An arginine projecting from a helix of the target, a bacterial type II toxin-antitoxin toxin of the RelE/ParE family, met both aromatic and acidic side chains of the starting nanobody. All structures here were modeled, so every effect on binding is a prediction and not a measurement.

Target sequence: MSRAYEVEFELSAMKALRRIRRADQQRILRAAHALGDDPRPDGCKKLTGAEGYRVRVGNYRIVYLVEDAVRIVTVTRIGHRREVYDR

Starting nanobody: QVQLQESGGGLVQAGGSLRLSCAASGSSLSFWFEGWYRQAPGKEREFVAAIISGGIYVYADSVKGRFTISRDNAKNTVYLQMNSLKPEDTAVYYCAVDLDDDGGYDYWGQGTQVTVSS

Here is the predicted structure of the unmutated complex.
């Protein structure tokens, strides 16, 4: 059983979360908490051309970094799958 | 319905430490966001640190590594431990909370002054 990781948000990710509907916030927060128990869950993907990983939560993606040596997960971005089309 | 009382502010020399407290009172206290903001004279209020859903931490870049937010669930109190204080940390510090319900209603404290002398 893996050791727990501390989960942190970058400020930009927290601001994005606050703009999201409460019901979706709850699902996203449950997924973010779960990264503390398993930072590479089923369905995560390593980013191509950038450092870090992403997981999908409904219509949203959580982008995060994992620092195994210090056991920290940092959520760097929360975004809607169709952000390009939401302009 | 929810009242927040900050305490622990004061005057401190640069390099010193302070611990701020935010005690919440009222009925059925369940918060998804508990945080600290600050406002210096002539500046906009800025985010400092928060606890989200009781276990996810957020820090502004300017305080990361120096400030630590924590919670005592038994006392319904959020703390901000401020170490290695700098004159630019001088501000009125406010605590704020958002309830778990879908109301989206924010509660704010009255603020506590922190002054860091060089």
């Amino acid at each position: 059983m893996s050791r727990a990781y501390e989960v942190e948000f970058e400020l930009s990710a927290m601001k994005a979360l606050r703009r999201i509907r409460r019901a979706d916030q709850q699902r996203i927060l449950r997924a973010a908490h779960a990264l503390g128990d398993d930072p590479r869950p089923d369905g995560c993907k390593k980013l191509t051309g950038a450092e870090g990983y992403r997981v999908r939560v409904g219509n949203y993606r959580i982008v995060y970094l994992v620092e195994d040596a210090v056991r920290i997960v940092t959520v760097t971005r929360i975004g809607h799958r169709r952000e390009v089309y939401d302009r | 319905q929810v009242q927040l009382q900050e305490s622990g502010g004061g005057l401190v020399q640069a390099g010193g430490s302070l611990r701020l407290s935010c005690a919440a009172s009222g009925s059925s206290l369940s918060f998804w966001f508990e945080g600290w903001y600050r406002q210096a004279p002539g500046k906009e209020r800025e985010f400092v640190a928060a606890i989200i859903s009781g276990g996810i931490y957020v820090y502004a870049d300017s305080v990361k590594g120096r400030f630590t937010i924590s919670r005592d669930n038994a006392k319904n109190t959020v703390y901000l431990q401020m170490n290695s204080l700098k004159p630019e940390d001088t501000a009125v510090y406010y605590c704020a909370v958002d309830l778990d319900d879908d109301g989206g209603y924010d509660y704010w404290g009255q603020g506590t002054q922190v002054t860091v002398s060089s």

Residues are numbered sequentially along each chain, without an antibody numbering scheme. That arginine, target R18, formed salt bridges with binder D98 and D106 in CDR3, while binder D100 paired with target R22. In CDR1, binder W32 and F33 lay against the helical surface. CDR2 covered a hydrophobic patch around target F9 and M14, and the backbone of binder Y57 hydrogen-bonded to the target strand at V7 and F9. Each variant was made from the best design so far and compared with it.

Y57->N/D100->Y scored about level with the starting design, which was kept. Binder N57 retained the backbone hydrogen bond to target F9 but not the one to V7. Binder Y100 gave up the aspartate's bonds to target R22 and only grazed R22 and Q26. Those interactions may have been dispensable, although the two mutations could have masked each other.

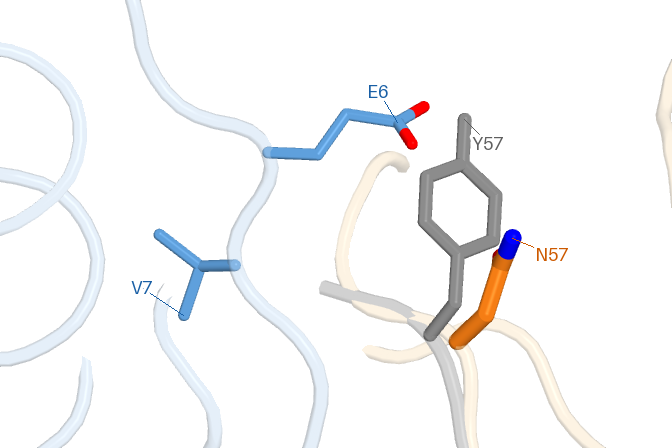
Y57->N near target E6 and V7, with the old side chain in gray, the new one in orange and target residues in blue. These views use one predicted model apiece and draw its polar contacts as dashes; the discussion ignores those that don't recur across predictions.

D102->Q scored above the starting design and became the best design so far. This CDR3 position only brushed target R22, whether it held aspartate or glutamine, so the contacts do not explain the gain. Removing a charge from a very acidic loop may have eased repulsion within it.

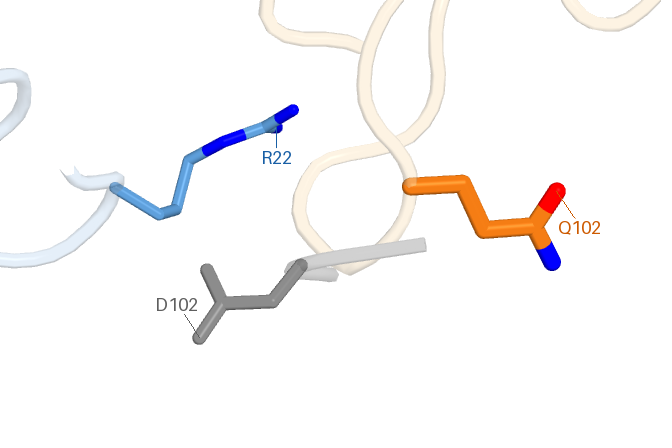
D102->Q beside target R22, with the old binder laid onto the new pose.

I56->Y/D98->L scored far below the best design so far. Binder I56, in CDR2, had rested against target V7, F9 and H33, and binder D98 had formed a salt bridge with target R22 in that design. The variant could not be placed reliably. A bulky ring may have crowded the patch, and leucine cannot pair with arginine, but either mutation could have been responsible.

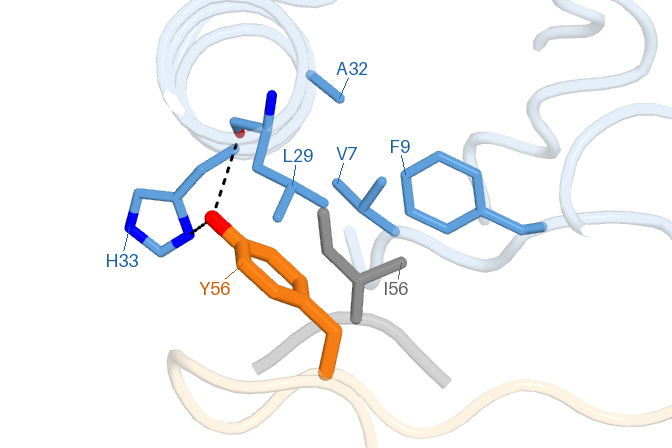
I56->Y among target V7, F9, L29, A32 and H33.

G54->S/I56->V/Y57->F/D101->E also scored far below and was dropped. No dependable binding mode emerged. Binder G54 and D101 had made no lasting contact, whereas I56 and Y57 had both lain along the target strand, with Y57 also touching target E6. Valine offers less surface than isoleucine, but the loss cannot be assigned to one mutation.

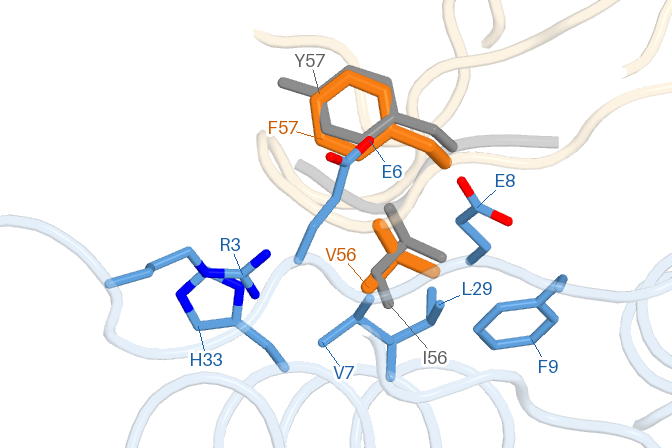
I56->V/Y57->F near target E6, V7, E8, F9 and H33.

I56->L/V58->I scored far below the best design so far, again leaving the binder's position uncertain. Binder I56 and V58 had shared target F9, with V58 also reaching target M14. Both replacements preserve hydrophobicity, which suggests that this patch was sensitive to side-chain shape.

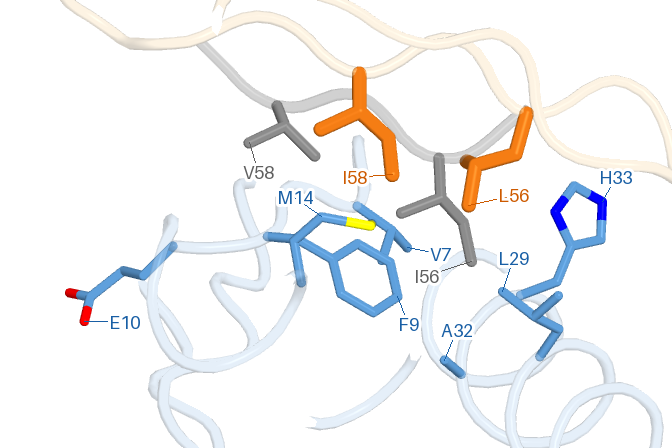
I56->L/V58->I around target V7, F9, M14 and H33.

W32->F/G54->Y scored above the best design so far and replaced it. Binder W32 had leaned on target R22, while the smaller F32 reached L17, Q25 and L29 as well. Binder Y54 added a side chain where there had been none, covering target L29, R30 and H33 and hydrogen-bonding to R30. This broader coverage of the helical face plausibly outweighed some lost CDR2 contacts with target H33 and V7. The two mutations share the credit.

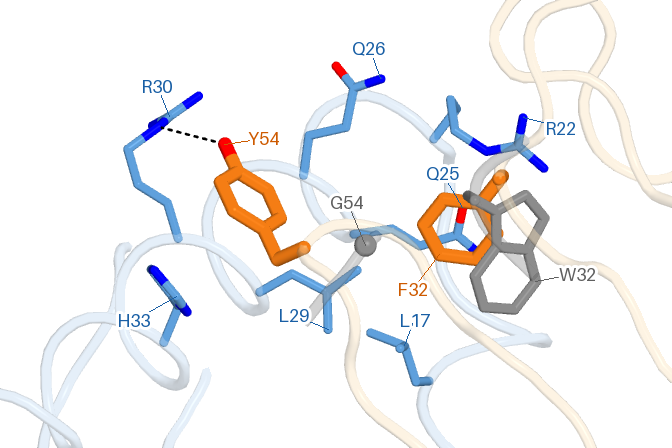
W32->F/G54->Y against target L17, R22, Q25, L29, R30 and H33.

F33->V scored on a par with the best design so far and was not adopted. The binder's ring had lain against target M14 and R18, and valine hardly reached R18. CDR2 gained contacts along the target strand, while binder F32 and D98 lost their hold on target R22. These shifts may have balanced out.

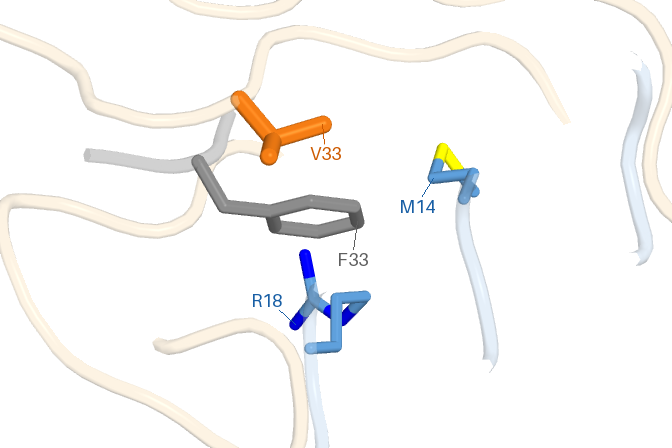
F33->V next to target M14 and R18.

E34->T/Y54->L scored about the same and was set aside. Binder position 34, in CDR1, made no consistent contact with either side chain. Binder L54 covered target L29, R30 and H33 as tyrosine had, without the hydrogen bond, suggesting that nonpolar bulk mattered more than the hydroxyl.

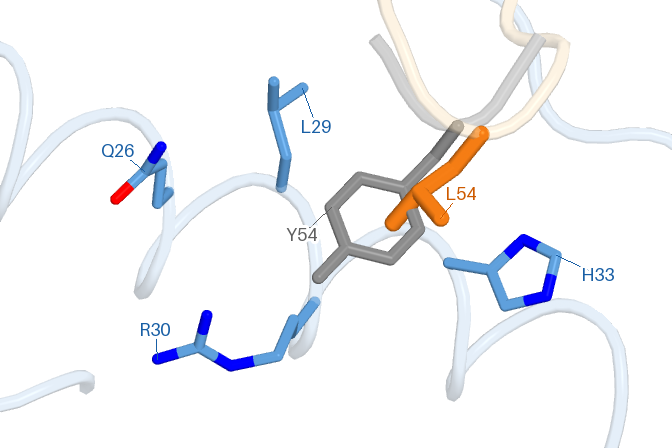
Y54->L beside target L29, R30 and H33.

L99->F left the score essentially unchanged, so leucine stayed. This CDR3 residue hydrogen-bonded to target R22 through its backbone, which phenylalanine supplied equally well.

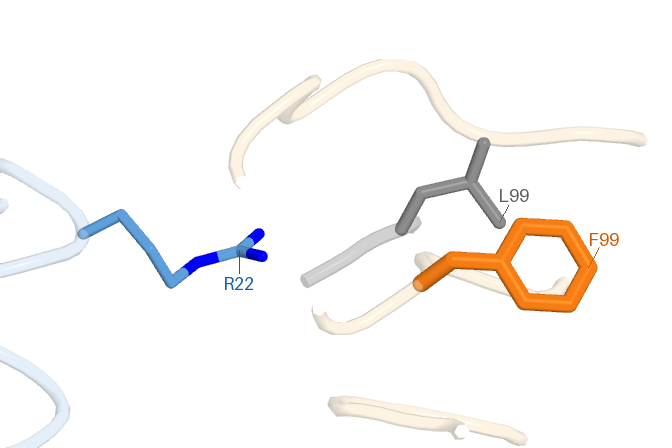
L99->F near target R22.

I56->L on its own scored below the best design so far. Binder L56 touched target V7, F9 and H33, where isoleucine had engaged only F9 in the current model, so the contacts do not account for the drop. Isoleucine branches closer to the backbone and favors an extended conformation, which may have suited a segment lying beside a strand.

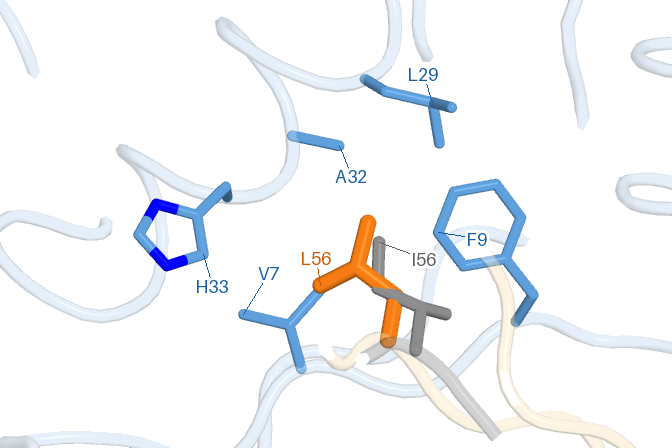
I56->L among target V7, F9, A32 and H33.

I52->E/D100->E/G103->Q/D106->N scored below the best design so far and was discarded. In CDR2, binder I52 had contacted target M14, L17 and L29, and glutamate kept only L29. Binder N106 lost the salt bridge to target R18. In return, binder E100 added a hydrogen bond to target Q26, and Q103 bonded to the target backbone at I20 and R22. The new polar contacts may not have made up for a charge in a hydrophobic patch and a missing ion pair.

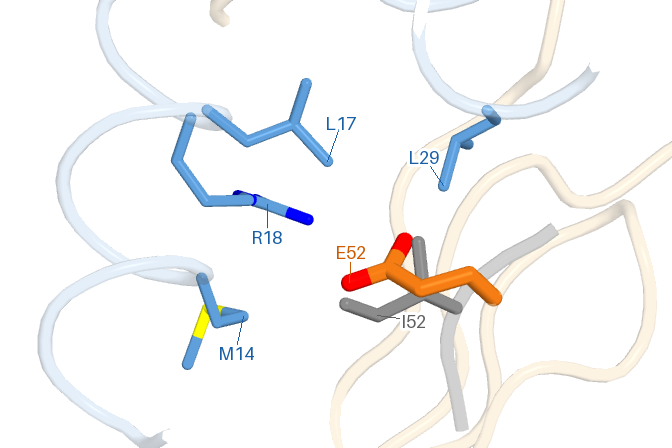
I52->E near target M14, L17, R18 and L29.

Y57->T scored above the best design so far and was carried forward. By this stage the binder's tyrosine only skimmed target E8 and F9, and threonine restored the backbone hydrogen bond to F9. Asparagine and tyrosine had made that bond in earlier models, but threonine's preference for strands may have steadied it. Elsewhere, binder Y105 took over from D106 at target R18, and binder I52 drew away from target M14 and L17.

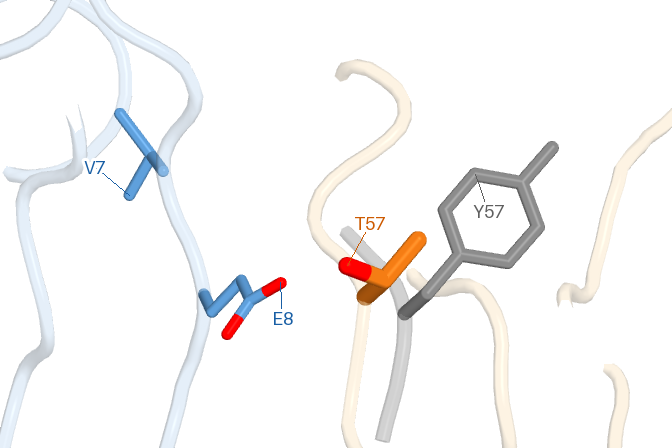
Y57->T alongside target V7 and E8.

Y54->L, now by itself, scored level with the best design so far, and tyrosine remained. Both binder side chains covered target L29, R30 and H33, and L54 added a backbone hydrogen bond to H33. This supported the view that a sizable nonpolar side chain was enough here.

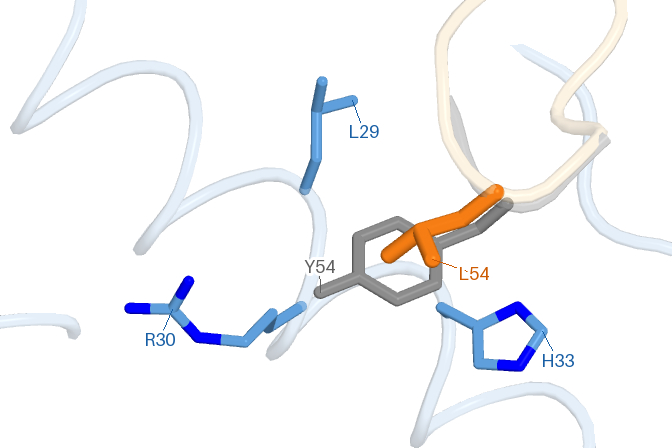
Y54->L against target L29, R30 and H33.

V58->A/D100->E scored below the best design so far. Binder A58 still touched target F9 and M14, and binder E100 kept its backbone bond to target R22 while adding a hydrogen bond to Q26. Alanine probably filled the hydrophobic space less well, though the glutamate could also have contributed.

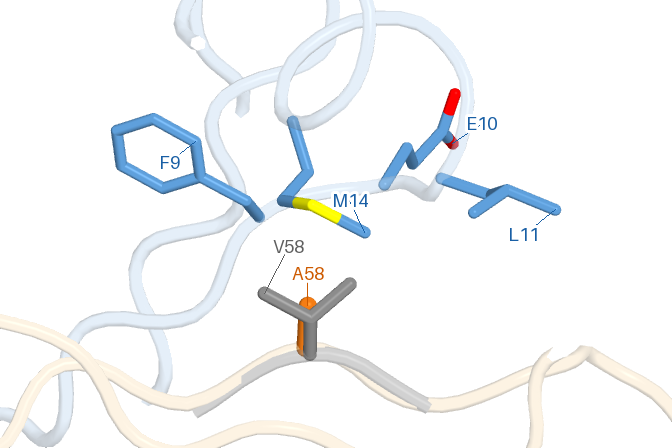
V58->A near target F9, L11 and M14.

F32->R/Y54->N/G103->H/G104->S scored far below, and no trustworthy complex was obtained. Binder F32 had lain against target R22, Q25 and L29, and Y54 against target L29, R30 and H33, while the CDR3 glycines were only just in contact. Replacing both rings with polar groups, one positively charged beside target arginines, is a plausible cause. Losing the flexible glycines may also have mattered.

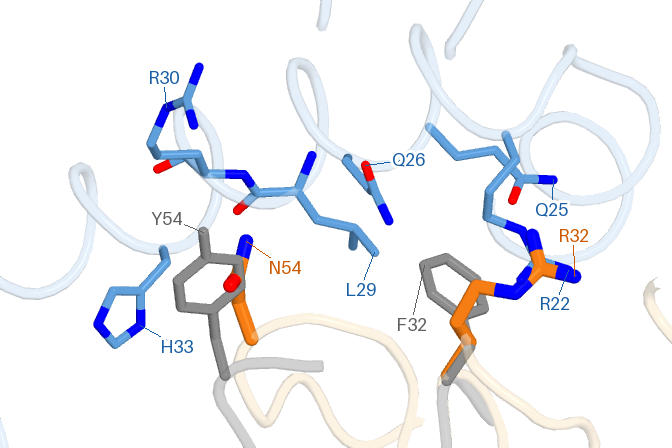
F32->R/Y54->N near target R22, Q25, L29, R30 and H33, with the variant laid onto the earlier design's pose.

I56->G scored far below the best design so far. Binder I56 had spanned target V7, E8, F9 and H33, whereas glycine scarcely met V7 and F9. Removing the side chain probably left a gap and loosened CDR2. Together with the leucine result, this pointed to a need for both the bulk and the shape of isoleucine.

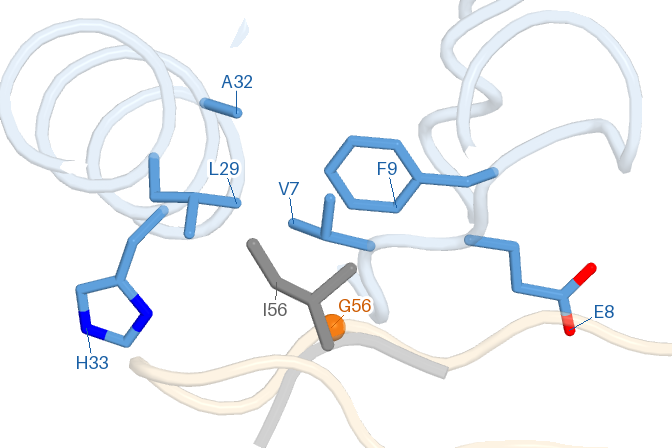
I56->G among target V7, E8, F9 and H33.

D100->N scored much the same and was not kept. Both binder residues hydrogen-bonded to target R22 through the backbone, so the charge appeared to contribute little in this design.

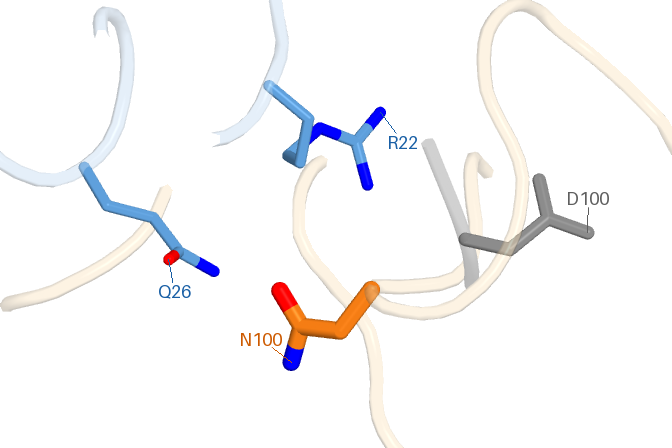
D100->N near target R22 and Q26.

F33->Y/G103->P scored even with the best design so far, which stayed in place. Binder Y33 contacted target M14 and R18 as phenylalanine had, and P103 settled against target R22, which glycine had only grazed. At target R18, binder D106 regained its salt bridge as Y105 withdrew, apparently an even trade.

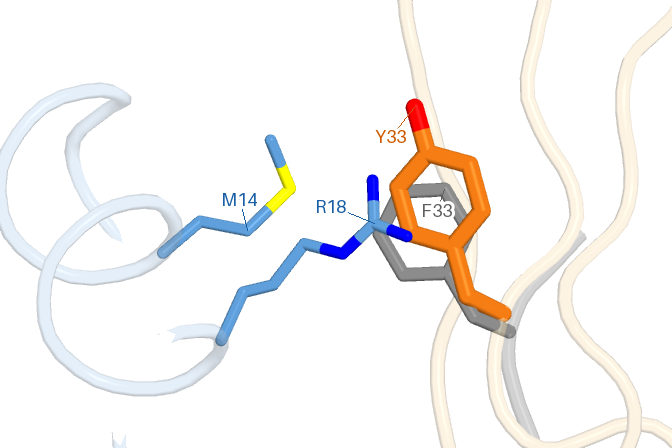
F33->Y beside target M14 and R18.

S30->R/F33->Y/D98->E/G103->P scored above the best design so far and took its place. Binder Y33 and P103 made the same contacts as in the previous variant, so the gain pointed to the other two mutations, at least in this combination. Binder position 30, in CDR1, stayed out of regular contact. Binder E98 formed salt bridges with both target R18 and R22, where the shorter aspartate had reached only R18. That makes it the likelier contributor, although it was never tested alone. Binder D100 and D106 also paired with target R22 and R18, respectively.

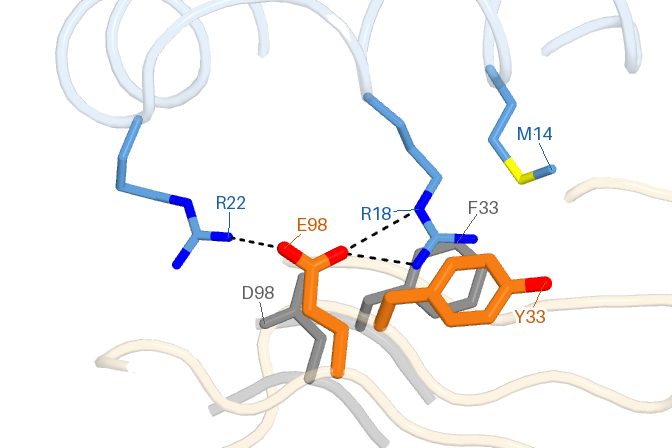
F33->Y/D98->E near target M14, R18 and R22.

This design was the best overall. It carried S30->R/W32->F/F33->Y/G54->Y/Y57->T/D98->E/D102->Q/G103->P and scored far above the starting nanobody, with a confidently predicted interface.

Final nanobody: QVQLQESGGGLVQAGGSLRLSCAASGSSLRFFYEGWYRQAPGKEREFVAAIISYGITVYADSVKGRFTISRDNAKNTVYLQMNSLKPEDTAVYYCAVELDDQPGYDYWGQGTQVTVSS

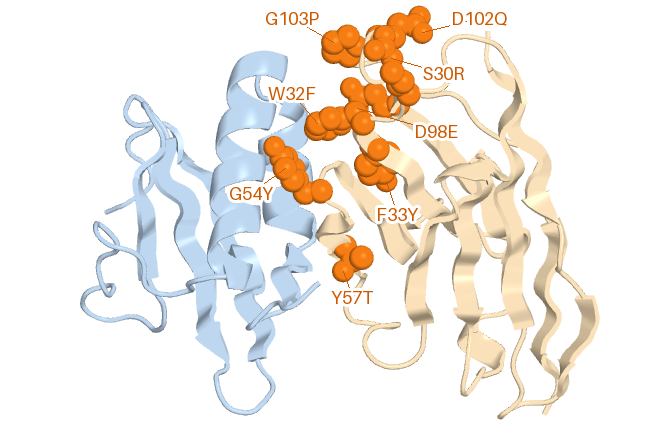
The final complex, with the target in pale blue, the binder in pale orange and the side chains that differ from the start as orange spheres.

For this target, the predictions favor a closely fitted hydrophobic CDR2 beside the strand. Binder I52, I56 and V58 cover the area around target F9, framework F47 lies against target L11 and M14, and threonine at binder position 57 supports backbone pairing with target F9. On the helical face, they favor phenylalanine at binder position 32 and tyrosine or leucine at 54, flanking target L29. Target R18 and R22 are best met by acidic CDR3 residues, especially a glutamate at binder position 98 that can reach both, though glutamine is preferred over aspartate at 102. Binder positions 33, 99 and 100 appear more tolerant. The clearest thing to avoid is replacing binder I56, even with leucine. Changing binder V58, putting a charge at 52 and making 32 and 54 polar also look unfavorable, although those were seen only alongside other mutations.